Researcher: The target is a bacterial type II toxin-antitoxin toxin of the RelE/ParE family, or possibly one domain of it: MIGIQWRTKALRQLKKIADQGQREKIFAAVDELRSFPDCRNVKKLKGRDQYRLRVGKWRVIFTKSLEILYIEEVKRRDEHTN

The starting binder is a nanobody: EVQLVESGGGVVQPGGSLRLSCAASGSVGRIGNMAWYRQAPGKQRELVALINPEDVDFSADSVKGRFTISRVNAKDTVYLQMNSLRPEDTALYYCYMLSPVGGRSTTYWGQGTLVTVSS

The predicted pose of the binder on its target:
């Protein structure tokens, strides 16, 4: 069973999202990653040991180590400063 | 076999409060996220609140401001303080703990404790 570990940075980024509906969608979508790799909207990033989960305008960056997915960042998809 | 044991469920009137507790019956190794889930009759299970090892928490917007998750690191214990309870909070509440290192399992679930909010 895949476990989901939220890093502090990612949780704080999630909490900063002003729109309630978007926060809820991201929170729920990340919980569904417990079915990884049988997941929709997930892509492995080329040349890196990172994955991207797409949730509307947002992307969630996560890594995998053994049976744990670590939620590293929650970013807006079109942010060039990230 | 290590089990998560929930307590604190019960029947309460709207506007009331309950405090749920969850502890492991043995060693679960190094603990990662801890969380509470709930499942109402005929509904899908939903994540209610989560807290990480650095005590950063997040709650579903349906319970934000009313429910508070907390933990005691030294005791492998997680709590859910439930205030201003509403009939729609009626559900079976499940405790969850992630063990990234040292446990016999990666994830642990409780058996659930029933919360009923009715007049």
């Amino acid at each position: 069973m895949i476990g989901i570990q939220w890093r502090t940075k990612a949780l704080r980024q999630l909490k900063k999202i002003a729109d309630q509906g978007q926060r809820e969608k991201i929170f729920a979508a990340v919980d569904e990653l417990r079915s990884f790799p049988d997941c929709r909207n997930v892509k492995k990033l080329k040349g890196r040991d990172q994955y991207r989960l797409r949730v509307g305008k947002w992307r969630v960056i996560f890594t995998k180590s053994l049976e744990i997915l670590y939620i590293e960042e929650v970013k807006r998809r079109d942010e060039h400063t990230n | 076999e290590v089990q998560l044991v929930e307590s604190g469920g019960g029947v309460v009137q709207p506007g009331g409060s309950l405090r749920l507790s969850c502890a492991a019956s043995g060693s679960v190794g190094r603990i990662g996220n801890m969380a509470w889930y709930r499942q109402a009759p005929g509904k899908q299970r939903e994540l209610v609140a989560l807290i990480n090892p650095e005590d950063v928490d997040f709650s579903a917007d349906s319970v934000k401001g009313r429910f508070t998750i907390s933990r005691v690191n030294a005791k492998d214990t997680v709590y859910l303080q439930m205030n201003s309870l509403r009939p729609e909070d009626t559900a079976l509440y499940y405790c969850y703990m992630l063990s990234p290192v040292g446990g016999r399992s990666t994830t642990y679930w409780g058996q659930g404790t029933l919360v009923t909010v009715s007049s």

Where do they meet?

Modeller: All structures and binding effects here come from computation, not measurement. Numbering runs sequentially along each chain, without an antibody scheme.

The site spans helices and strands. The binder's CDR2 and nearby framework cover the helical part, including target Thr8, Leu11, Leu14, Lys15, Arg23 and Phe27. On the strands, CDR1 hydrogen-bonds to target Ile4, Gln5 and Trp6, while CDR3 lies against target Gly3, Gln5 and Ile68. Each mutant is compared with the parent, meaning the best design so far.

Researcher: Is G32Y+L98I a neutral change for binding?

Modeller: No, it's predicted to be detrimental. In CDR1, binder Gly32 only grazes target Gln5, whereas tyrosine rests against target Gln5 and Tyr70. In CDR3, isoleucine at 98 trades target Gln5 for Ile4, and the loop gains contact with target Glu67 while binder Thr106 leaves target Ile68. Neither mutation can be blamed alone, and neither is kept.

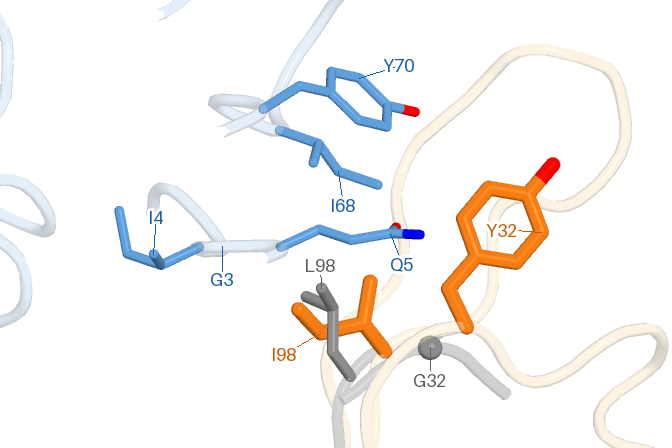
G32Y+L98I near target Gly3, Ile4, Gln5, Ile68 and Tyr70, with old side chains gray, new ones orange and target residues blue. Throughout, dashed lines are the polar contacts of just the one model drawn; the description keeps to bonds found in a majority of the models.

Researcher: How would you classify the effect of T106S on binding?

Modeller: Essentially unchanged in the prediction, so the parent stays. Serine lacks threonine's methyl group, and this CDR3 position no longer rests on target Ile68. That contact seems to contribute little.

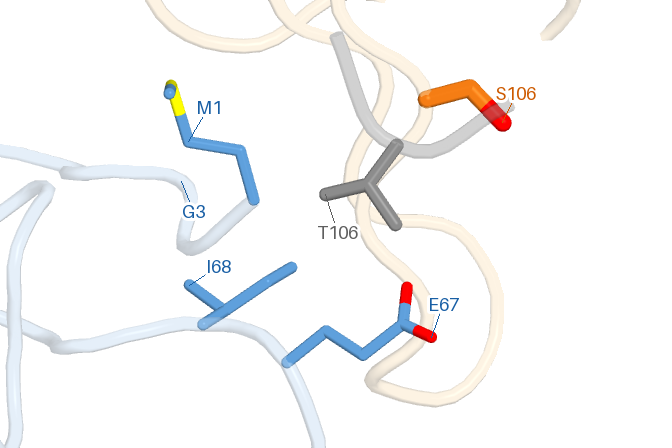
T106S beside target Met1, Gly3, Glu67 and Ile68.

Researcher: Would L50F+F58S make the binder better?

Modeller: Probably not; it looks far worse and is dropped. In the parent's CDR2, Leu50 touches target Trp6, Leu11 and Phe27, while binder Phe58 covers target Leu14, Lys15, Arg23 and Phe27. The mutant cannot be placed reliably, so its contacts are unknown. Adding bulk at one position and removing it at the other may spoil the fit over this largely hydrophobic patch.

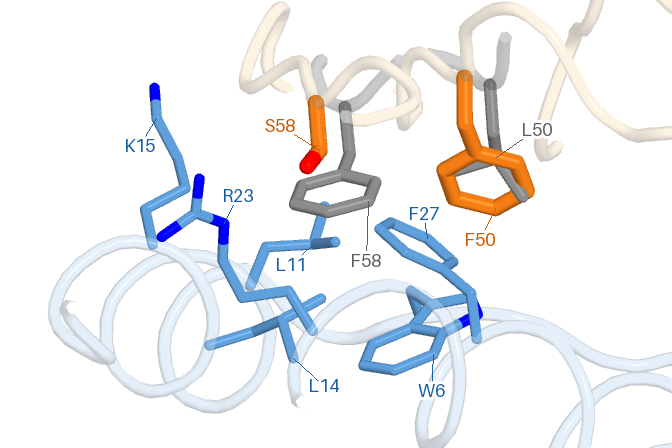
L50F+F58S with target Trp6, Leu11, Leu14, Lys15, Arg23 and Phe27.

Researcher: Is F58I neutral?

Modeller: Yes, it's predicted to be neutral, and the parent keeps phenylalanine. Isoleucine retains target Leu14 and Lys15, gives up target Arg23 and Phe27, and reaches target Leu11. An aromatic ring appears unnecessary when another hydrophobic side chain finds its own fit.

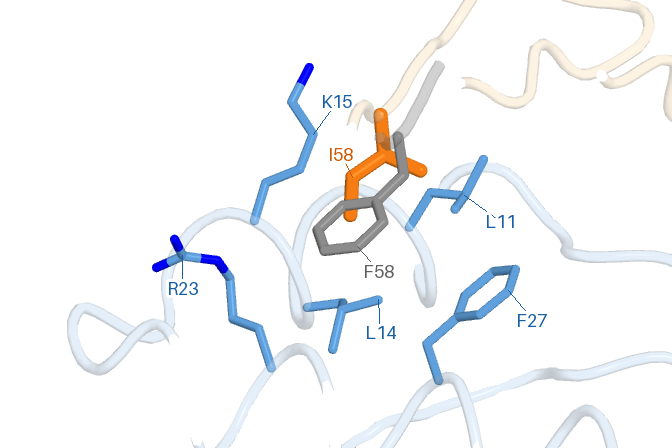
F58I among target Leu11, Leu14, Lys15, Arg23 and Phe27.

Researcher: Does V56Y increase binding, decrease it or leave it unchanged?

Modeller: Computed binding is about unchanged. Binder Val56 in CDR2 sits against target Thr8, Leu11 and Arg12, and tyrosine keeps all but the arginine. There seems to be room for a ring but no reward for it, so valine stays.

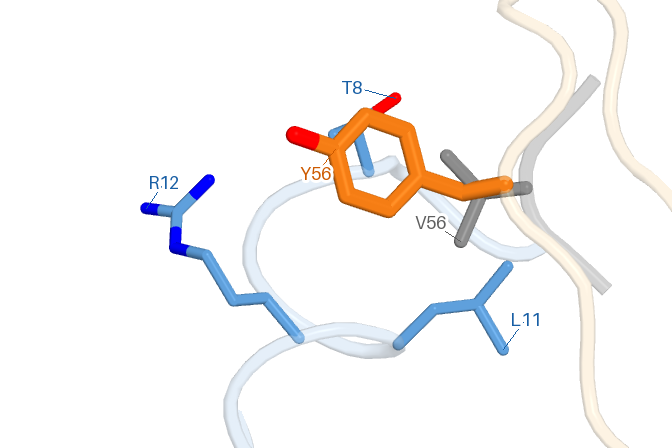
V56Y beside target Thr8, Leu11 and Arg12.

Researcher: Would G32I+P100W improve the binder?

Modeller: Probably not; it looks worse. Binder Ile32 settles against target Gln5, and tryptophan in CDR3 adds target Leu66 to proline's contact with target Ile68. However, target Gln5 loses its hydrogen bonds to binder Asn33 and its contact with binder Leu98. The extra bulk may displace more useful interactions than it supplies, and the pair is set aside.

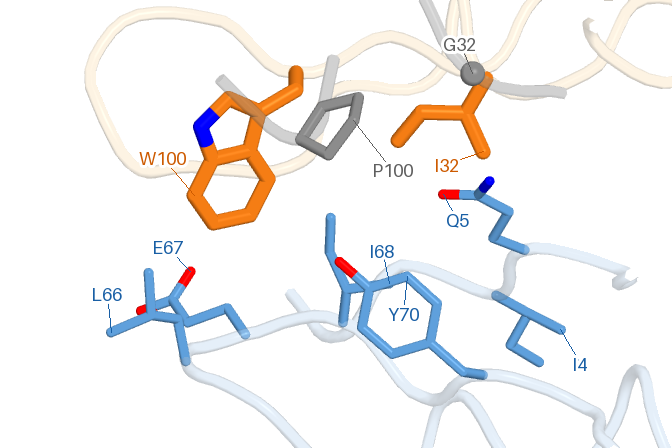
G32I+P100W near target Gln5, Leu66, Ile68 and Tyr70.

Researcher: Is G32N on its own neutral?

Modeller: No, the predicted effect is harmful, so glycine stays. The new asparagine hydrogen-bonds to target Gln5, but that glutamine again loses its bonds to binder Asn33 and its packing with binder Leu98. A new hydrogen bond may be a poor bargain when it takes a neighbor's partner.

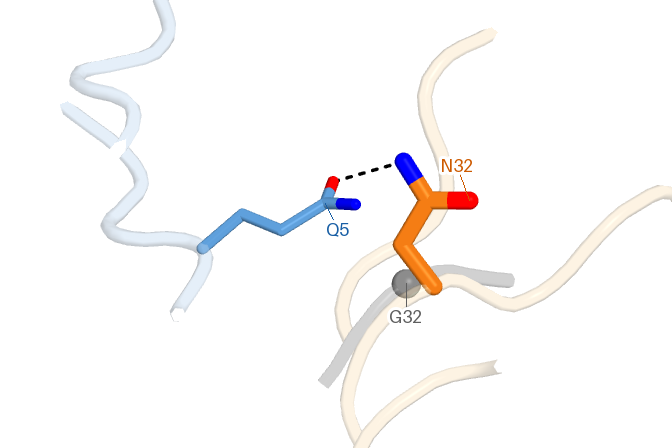
G32N next to target Gln5.

Researcher: How would you classify binding with V56P?

Modeller: Greatly decreased in the model, so it is rejected. Proline loses valine's contacts with target Thr8, Leu11 and Arg12, and the nanobody shifts position. Hydrogen bonds disappear between binder Glu54 and target Thr8, and between the binder's Asp57 backbone and target Lys15. Since tyrosine is tolerated here, proline's restricted backbone and missing amide hydrogen are plausible causes.

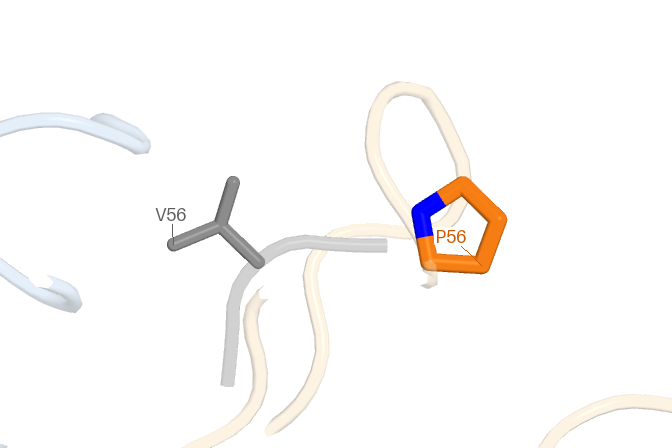
V56P, with the old binder superimposed on the new pose.

Researcher: Would S59D make a better binder?

Modeller: Probably not; it looks unchanged and isn't adopted. Neither serine nor aspartate at this CDR2 position touches the target consistently. Elsewhere, binder Trp109 meets target Arg34 and binder Pro100 leaves target Ile68, with no evident net effect.

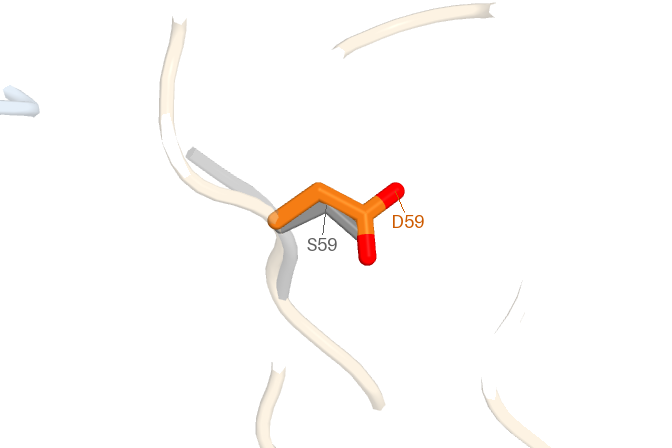
S59D, with no target residue near enough to show.

Researcher: Is G32L+N33E neutral for binding?

Modeller: Yes, neutral as modelled, so the parent stands. Binder Leu32 leans on target Gln5. Glutamate at 33 keeps the hydrogen bond to the target's Trp6 backbone but loses asparagine's bonds to target Ile4 and Gln5. New contacts may compensate, including binder Pro53 with target Gln5 and binder Tyr96 with target Arg34. Replacing the glycine is therefore not always costly.

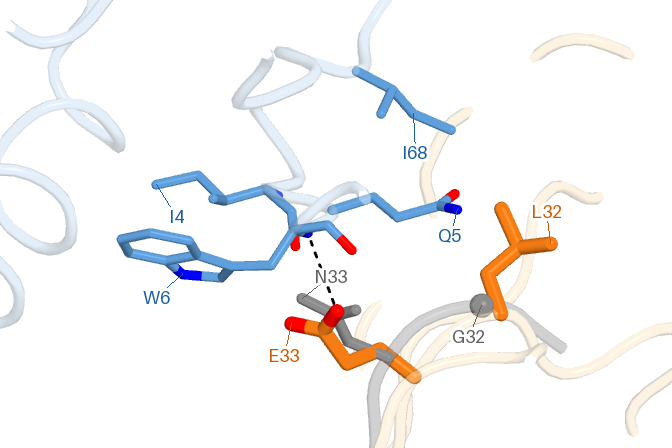
G32L+N33E with target Ile4, Gln5, Trp6 and Ile68.

Researcher: Is binding increased, decreased or unchanged by F58L+L98I?

Modeller: Sharply decreased, by prediction, and the pair is discarded. Binder Leu58 touches target Leu11 and Phe27 but abandons target Leu14, Lys15 and Arg23. Binder Ile98 adds target Ile4, while binder Asn33 loses hydrogen bonding to that residue's backbone and some to target Gln5. Both mutants containing L98I fare poorly, which casts suspicion on its branching near the backbone, but neither isolates it.

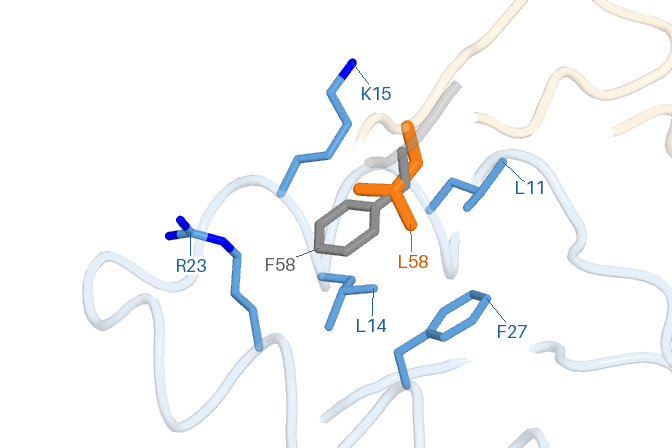
F58L among target Leu11, Leu14, Lys15, Arg23 and Phe27.

Researcher: Would F58D help?

Modeller: Probably not; it looks worse, and phenylalanine stays. Aspartate forms a salt bridge with target Arg23 but loses target Leu14, and binder Leu50 comes away from target Phe27. The bridge probably fails to repay the cost of placing a charge beside a hydrophobic patch.

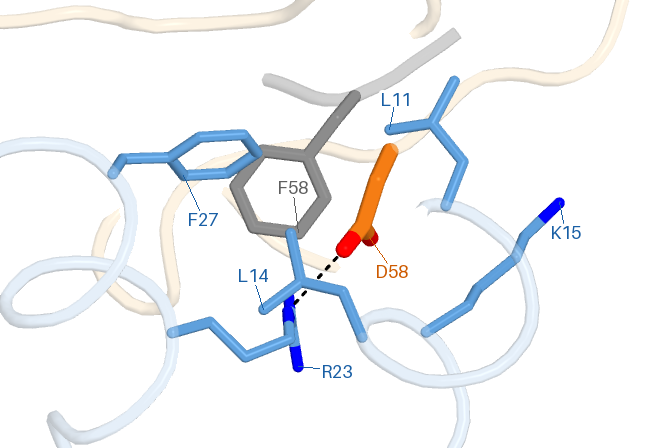
F58D with target Leu11, Leu14, Lys15, Arg23 and Phe27.

Researcher: Is D57S a neutral change?

Modeller: No, it's predicted to be beneficial, and this mutant becomes the parent. This CDR2 position hydrogen-bonds to target Lys15 through its backbone with either side chain, so the contacts don't explain the gain.

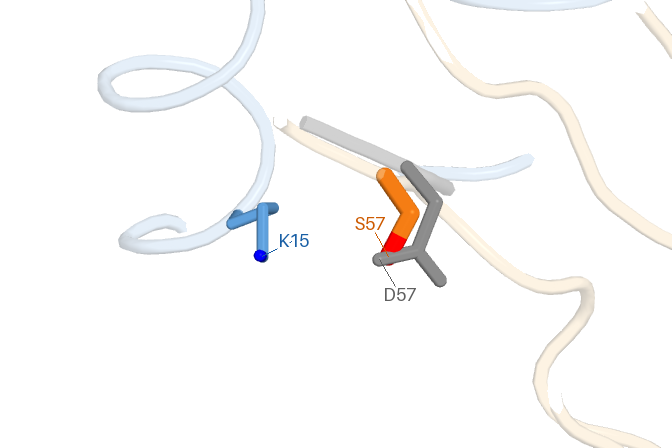
D57S beside target Lys15.

Researcher: On that new parent, how would you classify S57I+T107D?

Modeller: Predicted binding is increased, and both mutations are carried forward. Binder Ile57 preserves the backbone bond to target Lys15. In CDR3, binder Thr107 only brushes target Met1, Ile2, Gly3 and Arg34, whereas aspartate forms a salt bridge with that arginine. Pairing charges at a previously underused position is a plausible explanation, though its share can't be separated from the isoleucine's.

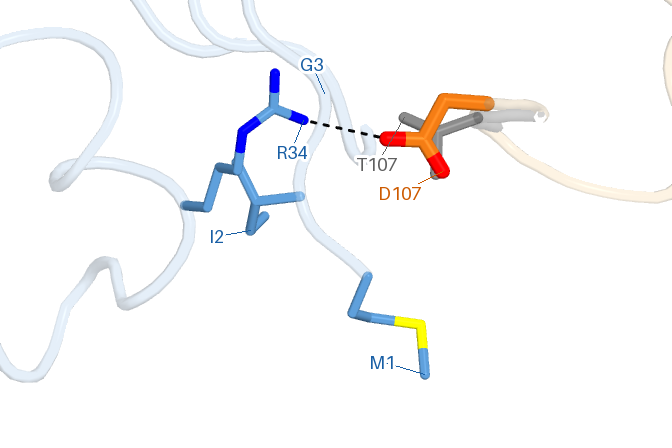
T107D near target Met1, Ile2, Gly3 and Arg34.

Researcher: Would N52E+Y96V make the binder better?

Modeller: Probably not; it looks much worse, so the parent is retained. There, binder Asn52 in CDR2 hydrogen-bonds to target Thr8 and touches target Leu11, while binder Tyr96 in CDR3 lies against target Arg34 and hydrogen-bonds to it. The mutant has no trustworthy modelled arrangement. Glutamate would bring charge near a leucine, and valine lacks tyrosine's reach and hydroxyl, so either could be responsible.

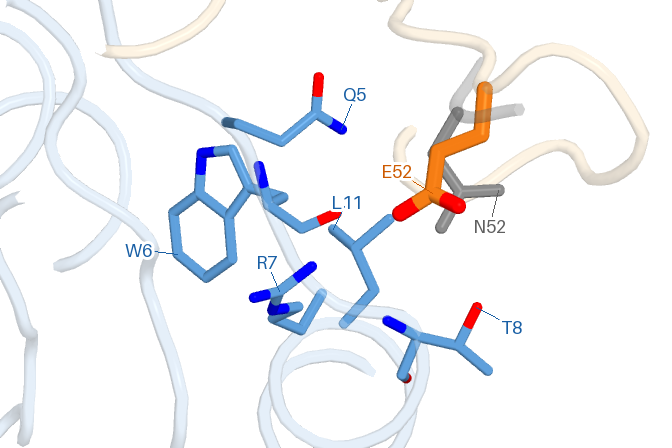
N52E, overlaid on the parent's pose, with target Gln5, Trp6, Arg7, Thr8 and Leu11.

Researcher: Is L50T+N52T neutral?

Modeller: No, it's expected to be strongly detrimental and isn't kept. Binder Thr50 still touches target Phe27, and binder Thr52 still bonds to target Thr8, but neither reaches target Leu11 as its predecessor does. Binder Asn33 also loses part of its hydrogen bonding to the target strand. The threonines may be too short to cover the leucine, and binder Phe58's new contact with it apparently doesn't compensate.

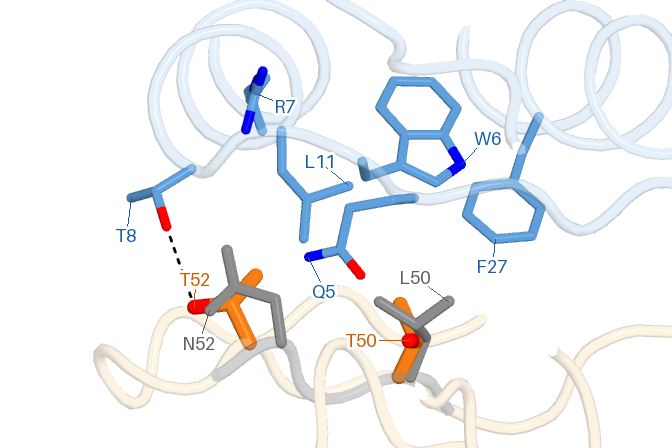
L50T+N52T near target Gln5, Trp6, Thr8, Leu11 and Phe27.

Researcher: Does E54D+P100I raise binding, lower it or leave it alone?

Modeller: It leaves predicted binding about the same, so the parent stays. Binder Asp54 preserves the hydrogen bond to target Thr8, and binder Ile100 still rests on target Ile68. Binder Arg104 gains a salt bridge with target Glu67, while framework Tyr37 loses its hydrogen bond to target Asp31. Such gains and losses may cancel.

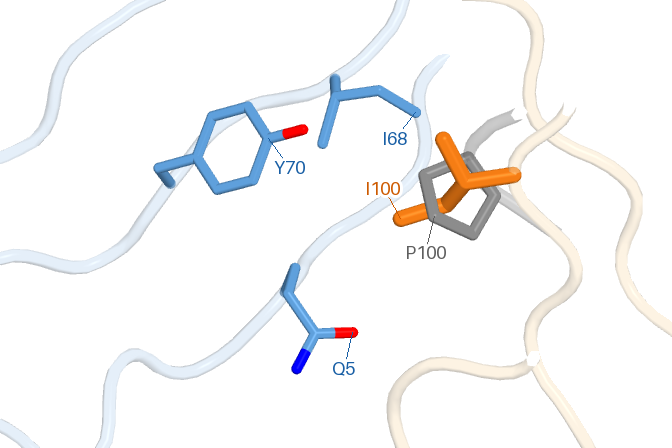
P100I beside target Gln5, Ile68 and Tyr70.

Researcher: Which design is best overall?

Modeller: The one carrying D57I+T107D relative to the start, reached through D57S and then S57I+T107D. It is predicted to be far better than the starting nanobody, and its interface is modelled with confidence.

Its sequence is: EVQLVESGGGVVQPGGSLRLSCAASGSVGRIGNMAWYRQAPGKQRELVALINPEDVIFSADSVKGRFTISRVNAKDTVYLQMNSLRPEDTALYYCYMLSPVGGRSTDYWGQGTLVTVSS

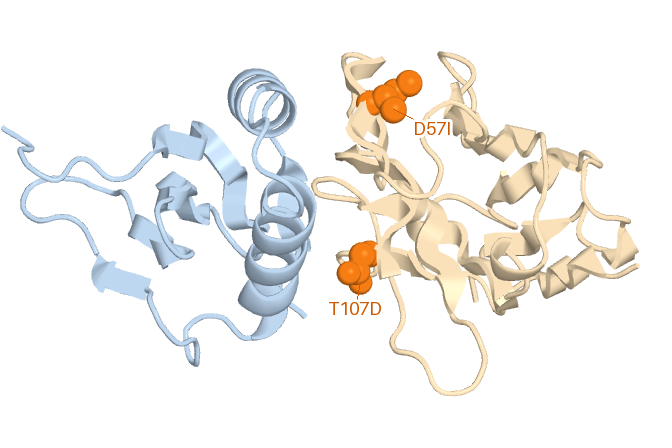
The final complex, with the target pale blue, the binder pale orange and side chains differing from the start as orange spheres.

Researcher: What does this target want from a binder?

Modeller: The predictions favor hydrophobic cover over target Leu11, Leu14 and Phe27, supplied by binder Leu47, Leu50, Val56 and Phe58. Isoleucine is tolerated at 58 and tyrosine at 56.

Around that patch, they favor polar partners: binder Asn33 along target Ile4 to Trp6, binder Asn52 and Glu54 at target Thr8, and binder Tyr37 at target Asp31. Binder Asp61 and Asp107 pair with target Arg23 and Arg34 respectively, the latter also meeting binder Tyr96. Binder Leu98 and Pro100 provide nonpolar packing on the strands. Binder position 57 contacts the target through its backbone, and the improved designs have an uncharged side chain there.

The predictions argue against proline at binder position 56, aspartate at 58 and asparagine at 32. They also discourage the paired mutations involving binder Leu50, Asn52 or Leu98, although individual blame is uncertain. Overall, they favor adding complementary charge where the existing hydrophobic packing and hydrogen bonds can stay in place.